Student: The target is UPF0125 protein SOFFGTOCOR_0301, from Enterobacterales.

Target sequence: MLYMFNIKIAYAIPEKQFLLTINTAEGSTVKEAIIASGILLLRNEINLNINKVGIYNRLAKLTDILQDGDRVEIYRKLLFTPKDFFLKNLKKIKTMK

Starting nanobody: DVQLVESGGGLVQPGGSLRLSCAASGDISSIVAIGWYRQAPGKQRELVATIQSSGKTSYADSVKGRFTISRDNAKNTVYLQMNSLRPEDTAVYYCNALKLRGGTNYSAYWGQGTLVTVSS

Backbone model:
């Protein structure tokens, strides 16, 4: 029986933050964990071909292998001006969807 | 505490139709979304269609206009009507449900899968 890793999936929009906790098998990829979490059923604006992902605030690939305790971050697509980019105060800006 | 059972898969010729069913049972009161994924041999699992508790639906570009997701609340069943089937639709189709636990906590549930083969 494979050891199960505890993984968190995070996704934030200006109005709300999502943090989902799942258990995945050792050797699971970033993409597999995002799919398993169910977040894509809830947020249909997420497209893994477009949205970038990260682990610990670093860009990651969907094919990267997870470590136990990893927090996967799905970065939203942004409408931004230079000011919005640096302020991270994006709640005043409607999401592109 | 939620069980999902898929059915309706089978062998069909190109251009044919199938309807998949996903019956939900157990503690289903807080399910906020149900959807279908598929996984072809040697490929990664991909999202096909979703339906939220609000009734809002979404579809992968590859199936828009051919597939329709719907639900029957009396039977606690979500359907995927698949029309104009193509060989590239061949895959195991999985039902997935997302349940709200409270705040930002969610639990995801998966069915066992049902095989769809589109071949002459």
């Amino acid at each position: 029986m494979l050891y199960m890793f505890n993984i968190k999936i995070a996704y934030a929009i200006p109005e709300k933050q999502f943090l989902l906790t799942i258990n995945t098998a050792e050797g699971s990829t970033v993409k597999e964990a995002i799919i398993a979490s169910g977040i894509l059923l809830l947020r249909n604006e997420i497209n893994l071909n477009i949205n970038k992902v990260g682990i610990y605030n670093r860009l990651a690939k969907l094919t990267d292998i997870l470590q136990d305790g990893d927090r996967v971050e799905i970065y939203r697509k942004l409408l931004f001006t230079p000011k919005d980019f640096f302020l991270k105060n994006l709640k005043k800006i409607k999401t592109m969807k | 505490d939620v069980q999902l059972v898929e059915s309706g898969g089978g062998l069909v010729q190109p251009g044919g139709s199938l309807r998949l069913s996903c019956a939900a049972s157990g503690d289903i009161s807080s399910i906020v979304a149900i959807g279908w994924y598929r996984q072809a041999p040697g490929k990664q699992r991909e999202l096909v269609a979703t339906i939220q508790s609000s009734g809002k639906t979404s579809y992968a570009d590859s199936v828009k206009g051919r597939f329709t997701i719907s639900r029957d609340n009396a039977k606690n069943t979500v359907y995927l009507q698949m029309n104009s089937l193509r060989p590239e639709d061949t895959a195991v189709y999985y039902c997935n449900a997302l349940k709200l636990r409270g705040g930002t906590n969610y639990s995801a549930y998966w069915g066992q899968g049902t095989l769809v083969t589109v071949s002459s």

Tutor: All the structures and binding outcomes here are computed, and none comes from an experiment.

Student: With residues numbered sequentially along each chain, how does the binder mutation A33G fare?

Tutor: It is a much poorer predicted binder than the starting design. A33, in CDR1, rests its methyl group against target L41, and with glycine there the model cannot place the binder reliably. Glycine removes that small hydrophobic contact and loosens the backbone, and either could matter.

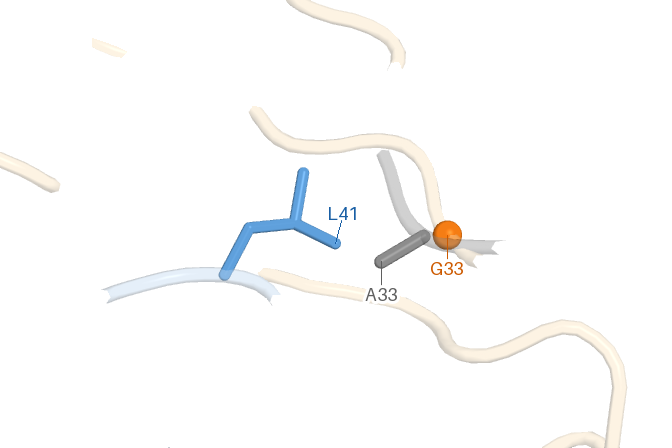
A33G beside target L41, with the old side chain in gray, the new one in orange and target residues in blue. Dashes in these pictures mark polar contacts in a single prediction; the description keeps to bonds found in a majority of the models.

Student: What about Y106I, in CDR3?

Tutor: Predicted binding is sharply reduced. The tyrosine lies against target L20 and L42, whereas the variant has no dependable binding geometry. Isoleucine is hydrophobic too, so this patch may call for the reach and flat face of a ring.

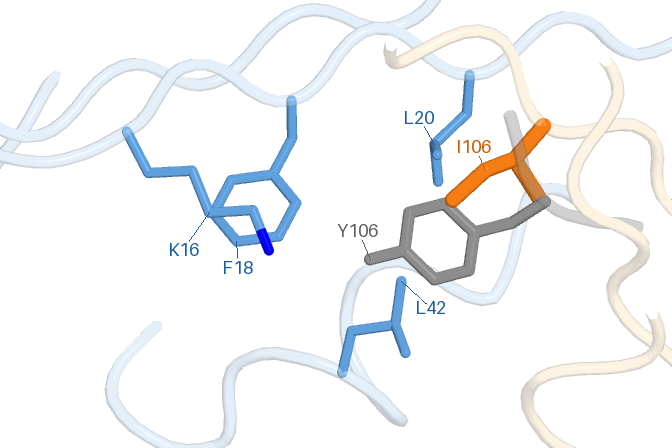
Y106I with target K16, F18, L20 and L42.

Student: And G35R, in CDR1?

Tutor: That comes out far behind in the prediction. Binder G35 only grazes target L41, and no convincing complex emerges with arginine. A long, charged side chain is probably hard to accommodate beside that leucine.

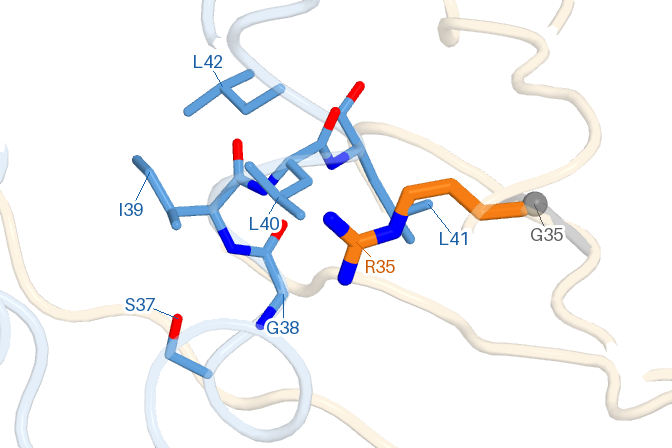
G35R laid onto the earlier design's pose, with target S37, G38, I39, L40, L41 and L42.

Student: How does a smaller side chain do there, as in G35S?

Tutor: It is also predicted to be strongly deleterious, and its placement is uncertain. Serine adds little bulk and no charge. The faint contact with target L41 hardly explains such a loss, though glycine may be useful simply for leaving the space empty.

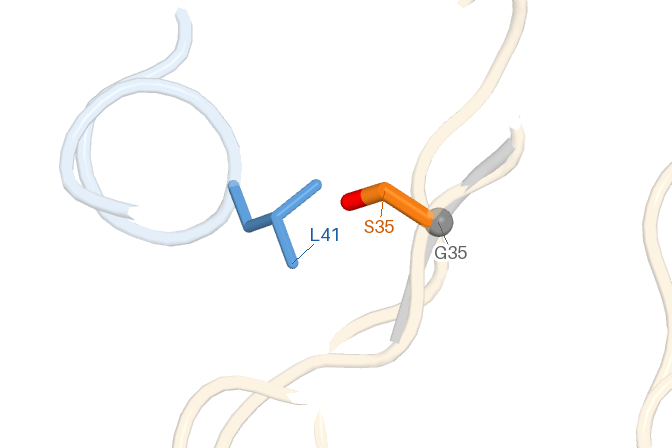
G35S laid onto the earlier design's pose, with target L41.

Student: What does V32W do?

Tutor: The variant is predicted to bind much worse. V32, in CDR1, just brushes target L42, and with tryptophan the model finds no arrangement it can trust. The large ring may crowd the interface or disturb the loop.

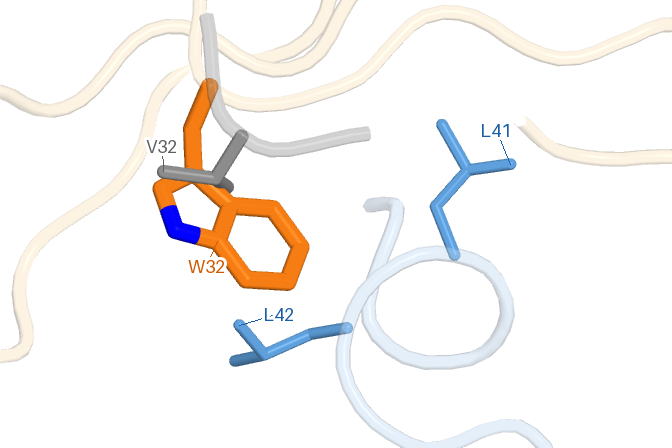
V32W with target L41 and L42.

Student: And an acidic residue at binder position 35, G35E?

Tutor: It comes out behind in the prediction, though less drastically than arginine or serine. Glycine's light touch on target L41 again gives way to an unresolved complex, so there are no contacts to explain the milder loss. The starting design is still the running best.

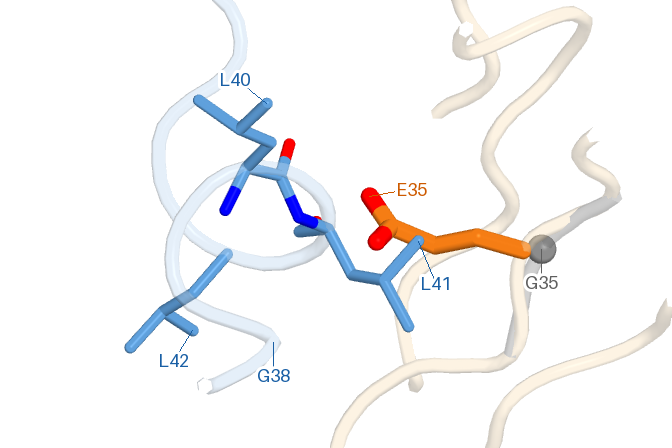
G35E laid onto the earlier design's pose, with target G38, L40, L41 and L42.

Student: What happens with L100R, in CDR3?

Tutor: Predicted binding is improved, and this variant becomes the running best. The leucine makes no consistent contact with the target. The arginine sits near target K16, a like charge, which would ordinarily be unfavorable and does not explain the gain.

Student: Does anything else change?

Tutor: Binder T104 gains a backbone-to-backbone hydrogen bond with target L19, and binder Y106 now also leans on target F18. Both partners lie in a target strand. My inference is that the mutation helps CDR3 settle along that strand, so the benefit would be indirect.

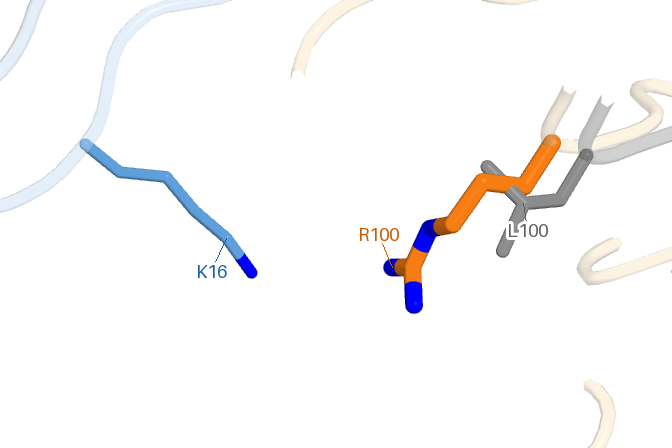
L100R with target K16.

Student: With R100 carried forward, how does G35W compare?

Tutor: It is a poorer predicted binder than the running best. Where glycine scarcely meets target L41, tryptophan presses on target S37, G38 and L41, and the binder shifts. Binder T104 gains packing on target F18 and a hydrogen bond to the backbone of target Q17, while binder Y106 forms a backbone hydrogen bond with target L19.

The shift has costs, however. Binder A33 leaves target L41, binder L47 leaves target L40, and binder Q52 loses its hydrogen bond to the backbone of target L42. The new contacts apparently do not make up for that weakened hold on the leucines.

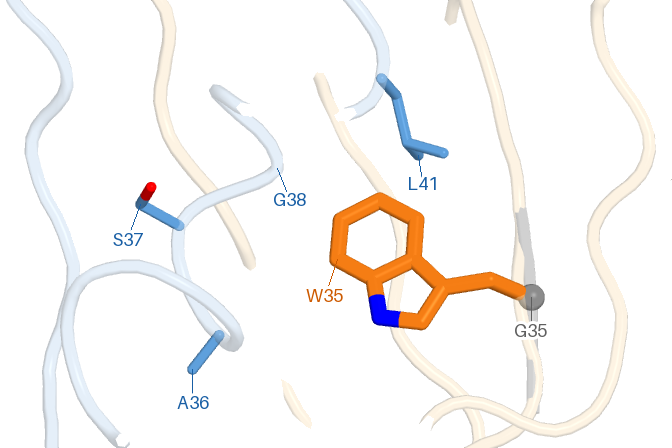
G35W with target A36, S37, G38 and L41, the old binder laid onto the new pose.

Student: What about A33I?

Tutor: It is predicted to be highly deleterious. Alanine fits against target L41, but isoleucine leaves the complex poorly defined. Since glycine also falls far behind, the position seems to select for size, with a methyl group about the amount it can use.

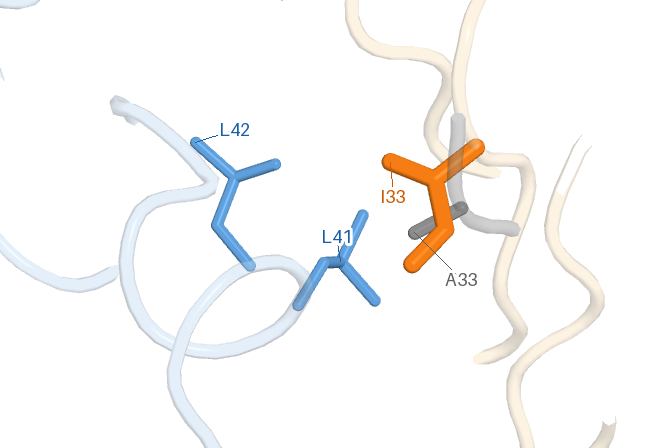
A33I with target L41 and L42.

Student: How does Q52V, in CDR2, turn out?

Tutor: Predicted binding is reduced. The glutamine hydrogen-bonds to the backbone of target L41 and L42 and also packs against L42. Valine manages only a glancing contact with L41, being shorter and having no polar group. Even a run of leucines offers polar backbone atoms, and reaching them appears to be worthwhile.

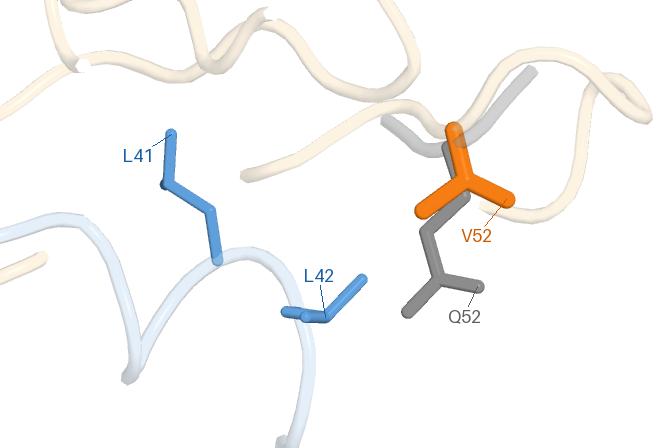
Q52V with target L41 and L42.

Student: And I34F, in CDR1?

Tutor: This variant is predicted to bind worse. Both side chains leave position 34 only in marginal contact with target L41, but framework residue L47 of the binder loses its packing on target L40. Position 34 usually points into a nanobody's core, so the larger ring may alter the binding face from underneath.

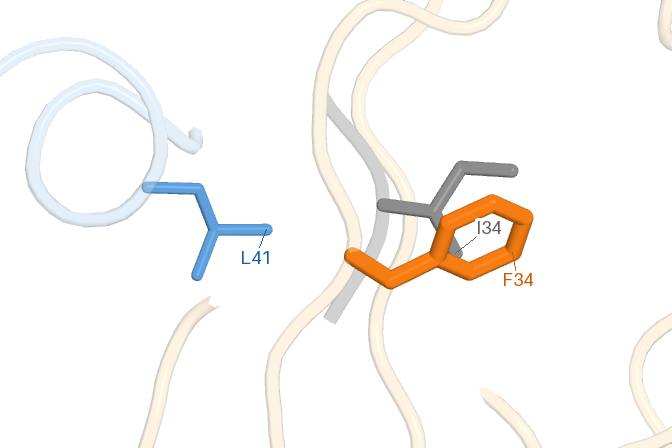
I34F with target L41.

Student: What is the result for G35D?

Tutor: It falls far behind in the prediction. Aspartate puts a charge where glycine skims target L41, and no trustworthy complex results. Small, large, charged and aromatic replacements have all lost to glycine, which suggests that this way of binding favors having no side chain here.

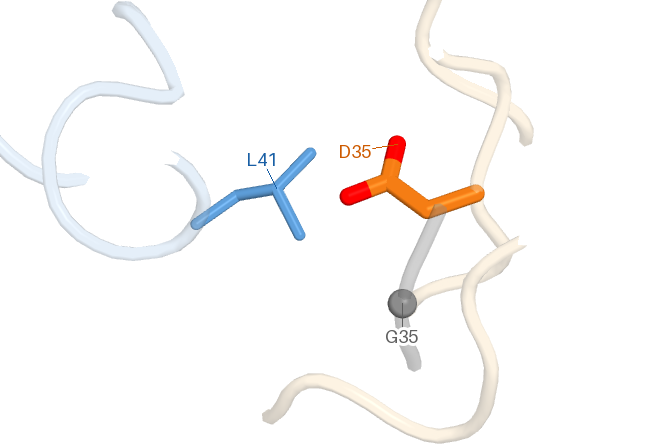
G35D with target L41.

Student: How about L98Y, in CDR3?

Tutor: Predicted binding drops steeply. L98 nestles against target G38 and L42, and the tyrosine variant cannot be positioned with confidence. A target glycine lets a binder side chain come close to the backbone, and a longer, rigid ring may not fit the same space.

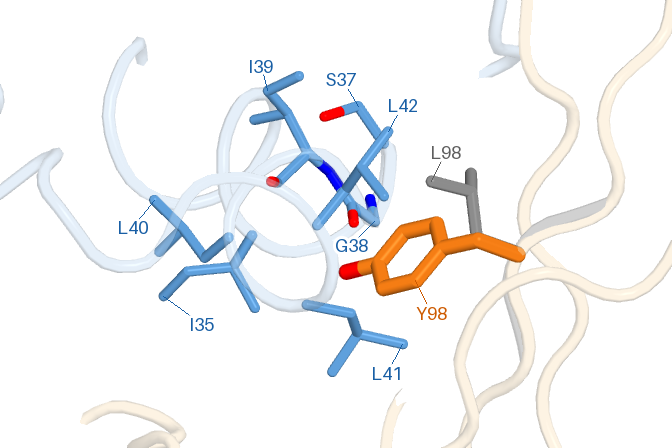
L98Y laid onto the earlier design's pose, with target I35, S37, G38, I39, L40, L41 and L42.

Student: What does Y106K give?

Tutor: A much poorer predicted binder. In the running best, Y106 spans target F18, L20 and L42, while the lysine variant has no settled placement. Lysine has the length, but it is narrow and brings a charge to a hydrophobic patch.

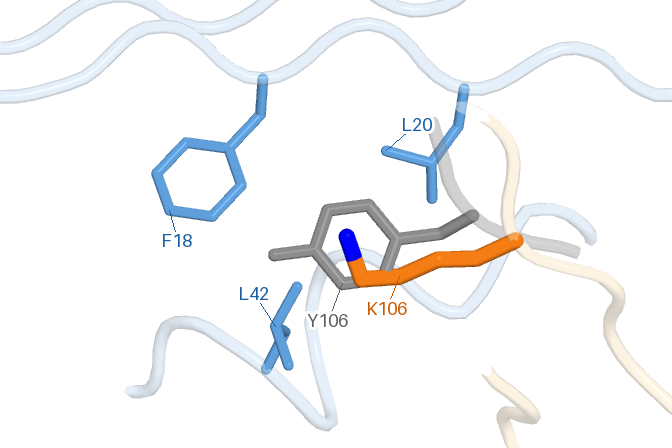
Y106K with target F18, L20 and L42.

Student: And the opposite charge, Y106D?

Tutor: That too is predicted to bind far worse, with no reliable complex. Aspartate is short and poorly suited to covering target F18, L20 and L42. With isoleucine and both charges all far behind, the likeliest common cause is the loss of tyrosine's broad aromatic surface.

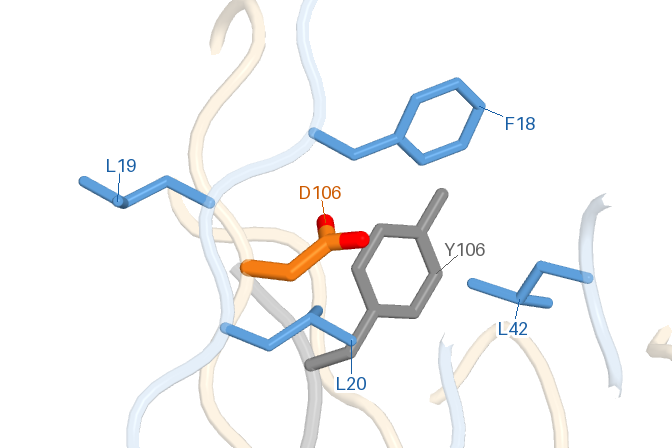
Y106D with target F18, L19, L20 and L42.

Student: Where does L98W land?

Tutor: Far behind the running best in the prediction. The leucine's fit against target G38 and L42 is replaced by an uncertain arrangement, as it is with tyrosine. The two results suggest a space suited to a compact aliphatic side chain and too tight for a large ring.

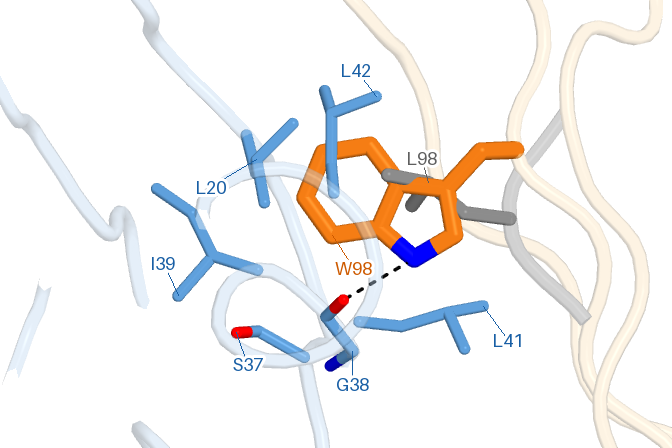
L98W with target L20, S37, G38, I39, L41 and L42.

Student: What about T50F, in CDR2?

Tutor: The mutation is predicted to be strongly deleterious. T50 packs against target L41, and the model does not arrive at a credible complex with phenylalanine. Binder A33 and N96 also meet that leucine, so there is probably little room for a ring among them.

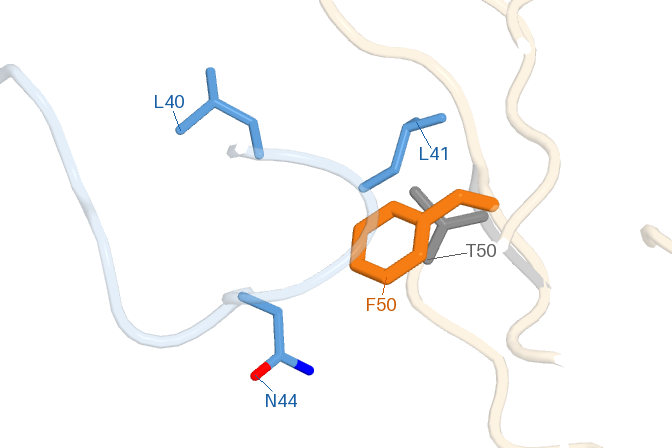
T50F laid onto the earlier design's pose, with target L40, L41 and N44.

Student: How does T104Y, in CDR3, compare?

Tutor: It is a better predicted binder and takes over as the running best, keeping R100. Threonine packs on target Q17 and shares a backbone hydrogen bond with target L19. Tyrosine keeps both interactions and adds packing on L19, and binder Y106 gains its own backbone hydrogen bond with L19.

The side chains of Q17 and L19 should point from the same face of the strand, giving a ring a surface to lie across. That extra cover plausibly steadies the backbone pairing between CDR3 and the target.

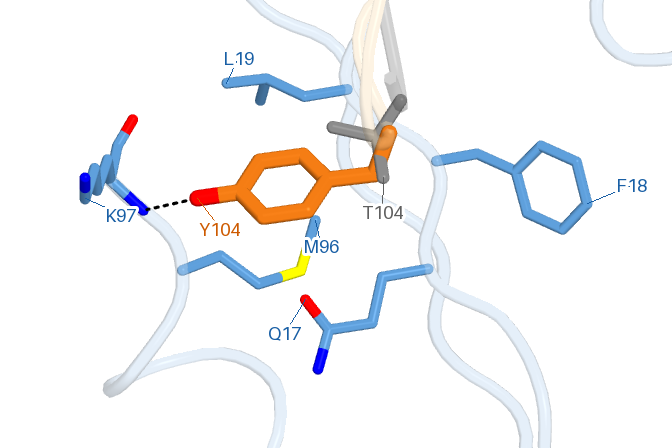
T104Y with target Q17, F18, L19, M96 and K97.

Student: And its neighbor, N105E?

Tutor: It comes out ahead in the prediction, so it joins R100 and Y104 in the running best. Asparagine and glutamate both make only slight contact with target L19, and the contacts do not account for the gain. An effect on loop shape or overall charge is possible, but that is conjecture.

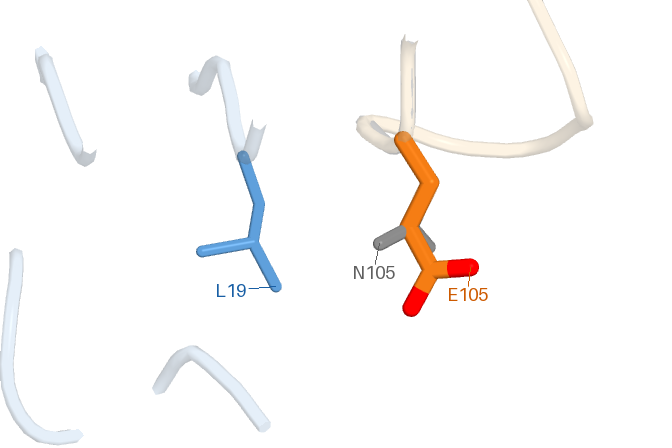
N105E with target L19.

Student: Which design is best overall?

Tutor: The one carrying L100R, T104Y and N105E, all in CDR3. It is predicted to bind far better than the starting nanobody, although its modelled interface is only moderately confident.

Final sequence: DVQLVESGGGLVQPGGSLRLSCAASGDISSIVAIGWYRQAPGKQRELVATIQSSGKTSYADSVKGRFTISRDNAKNTVYLQMNSLRPEDTAVYYCNALKRRGGYEYSAYWGQGTLVTVSS

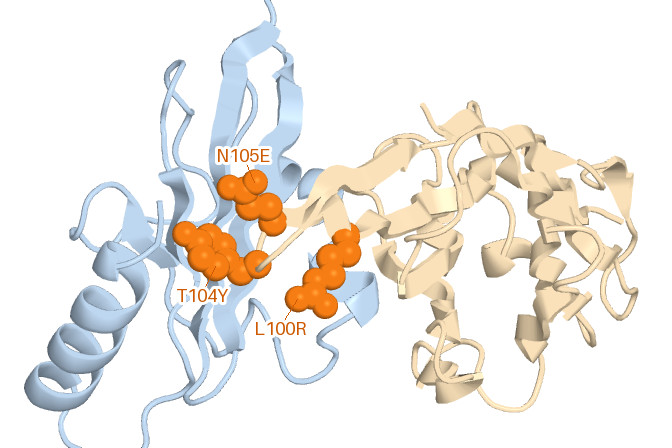
The whole final complex, with the target in pale blue, the binder in pale orange and the side chains that differ from the start as orange spheres.

Student: So what does this target want from a binder?

Tutor: The predictions favor a close fit around target L40, L41 and L42. In the final model, binder A33, T50 and N96 surround L41, binder L47 covers L40, and binder V32, A33, Q52, L98 and Y106 meet L42. The preferred side chains here are mostly modest: alanine at 33, glycine at 35, threonine at 50 and leucine at 98, with a glutamine at 52 to hydrogen-bond to the target backbone.

They also favor CDR3 running along the target strand from Q17 to L20, with tyrosines at 104 and 106 that both form backbone hydrogen bonds with target L19. Y106 bridges target F18, L20 and L42. Y104 covers target Q17 and L19, and in the final model also reaches target M96 and the backbone of K97. Arginine at 100 and glutamate at 105 are preferred as well, for less clear reasons.

The framework supplies further contacts, with binder Y37 and W110 on target I35, W110 also on target A36, and binder Q44 hydrogen-bonded to target K31. No variant tests how much these contribute.

Student: And what should a designer avoid?

Tutor: The predictions argue against large rings at binder positions 32, 34, 50 and 98, against shrinking or enlarging A33, and against adding a side chain at 35. They also disfavor giving up the polar reach of Q52 or the ring of Y106. They favor keeping the fit around the target's leucines intact and adding contact where CDR3 meets the strand.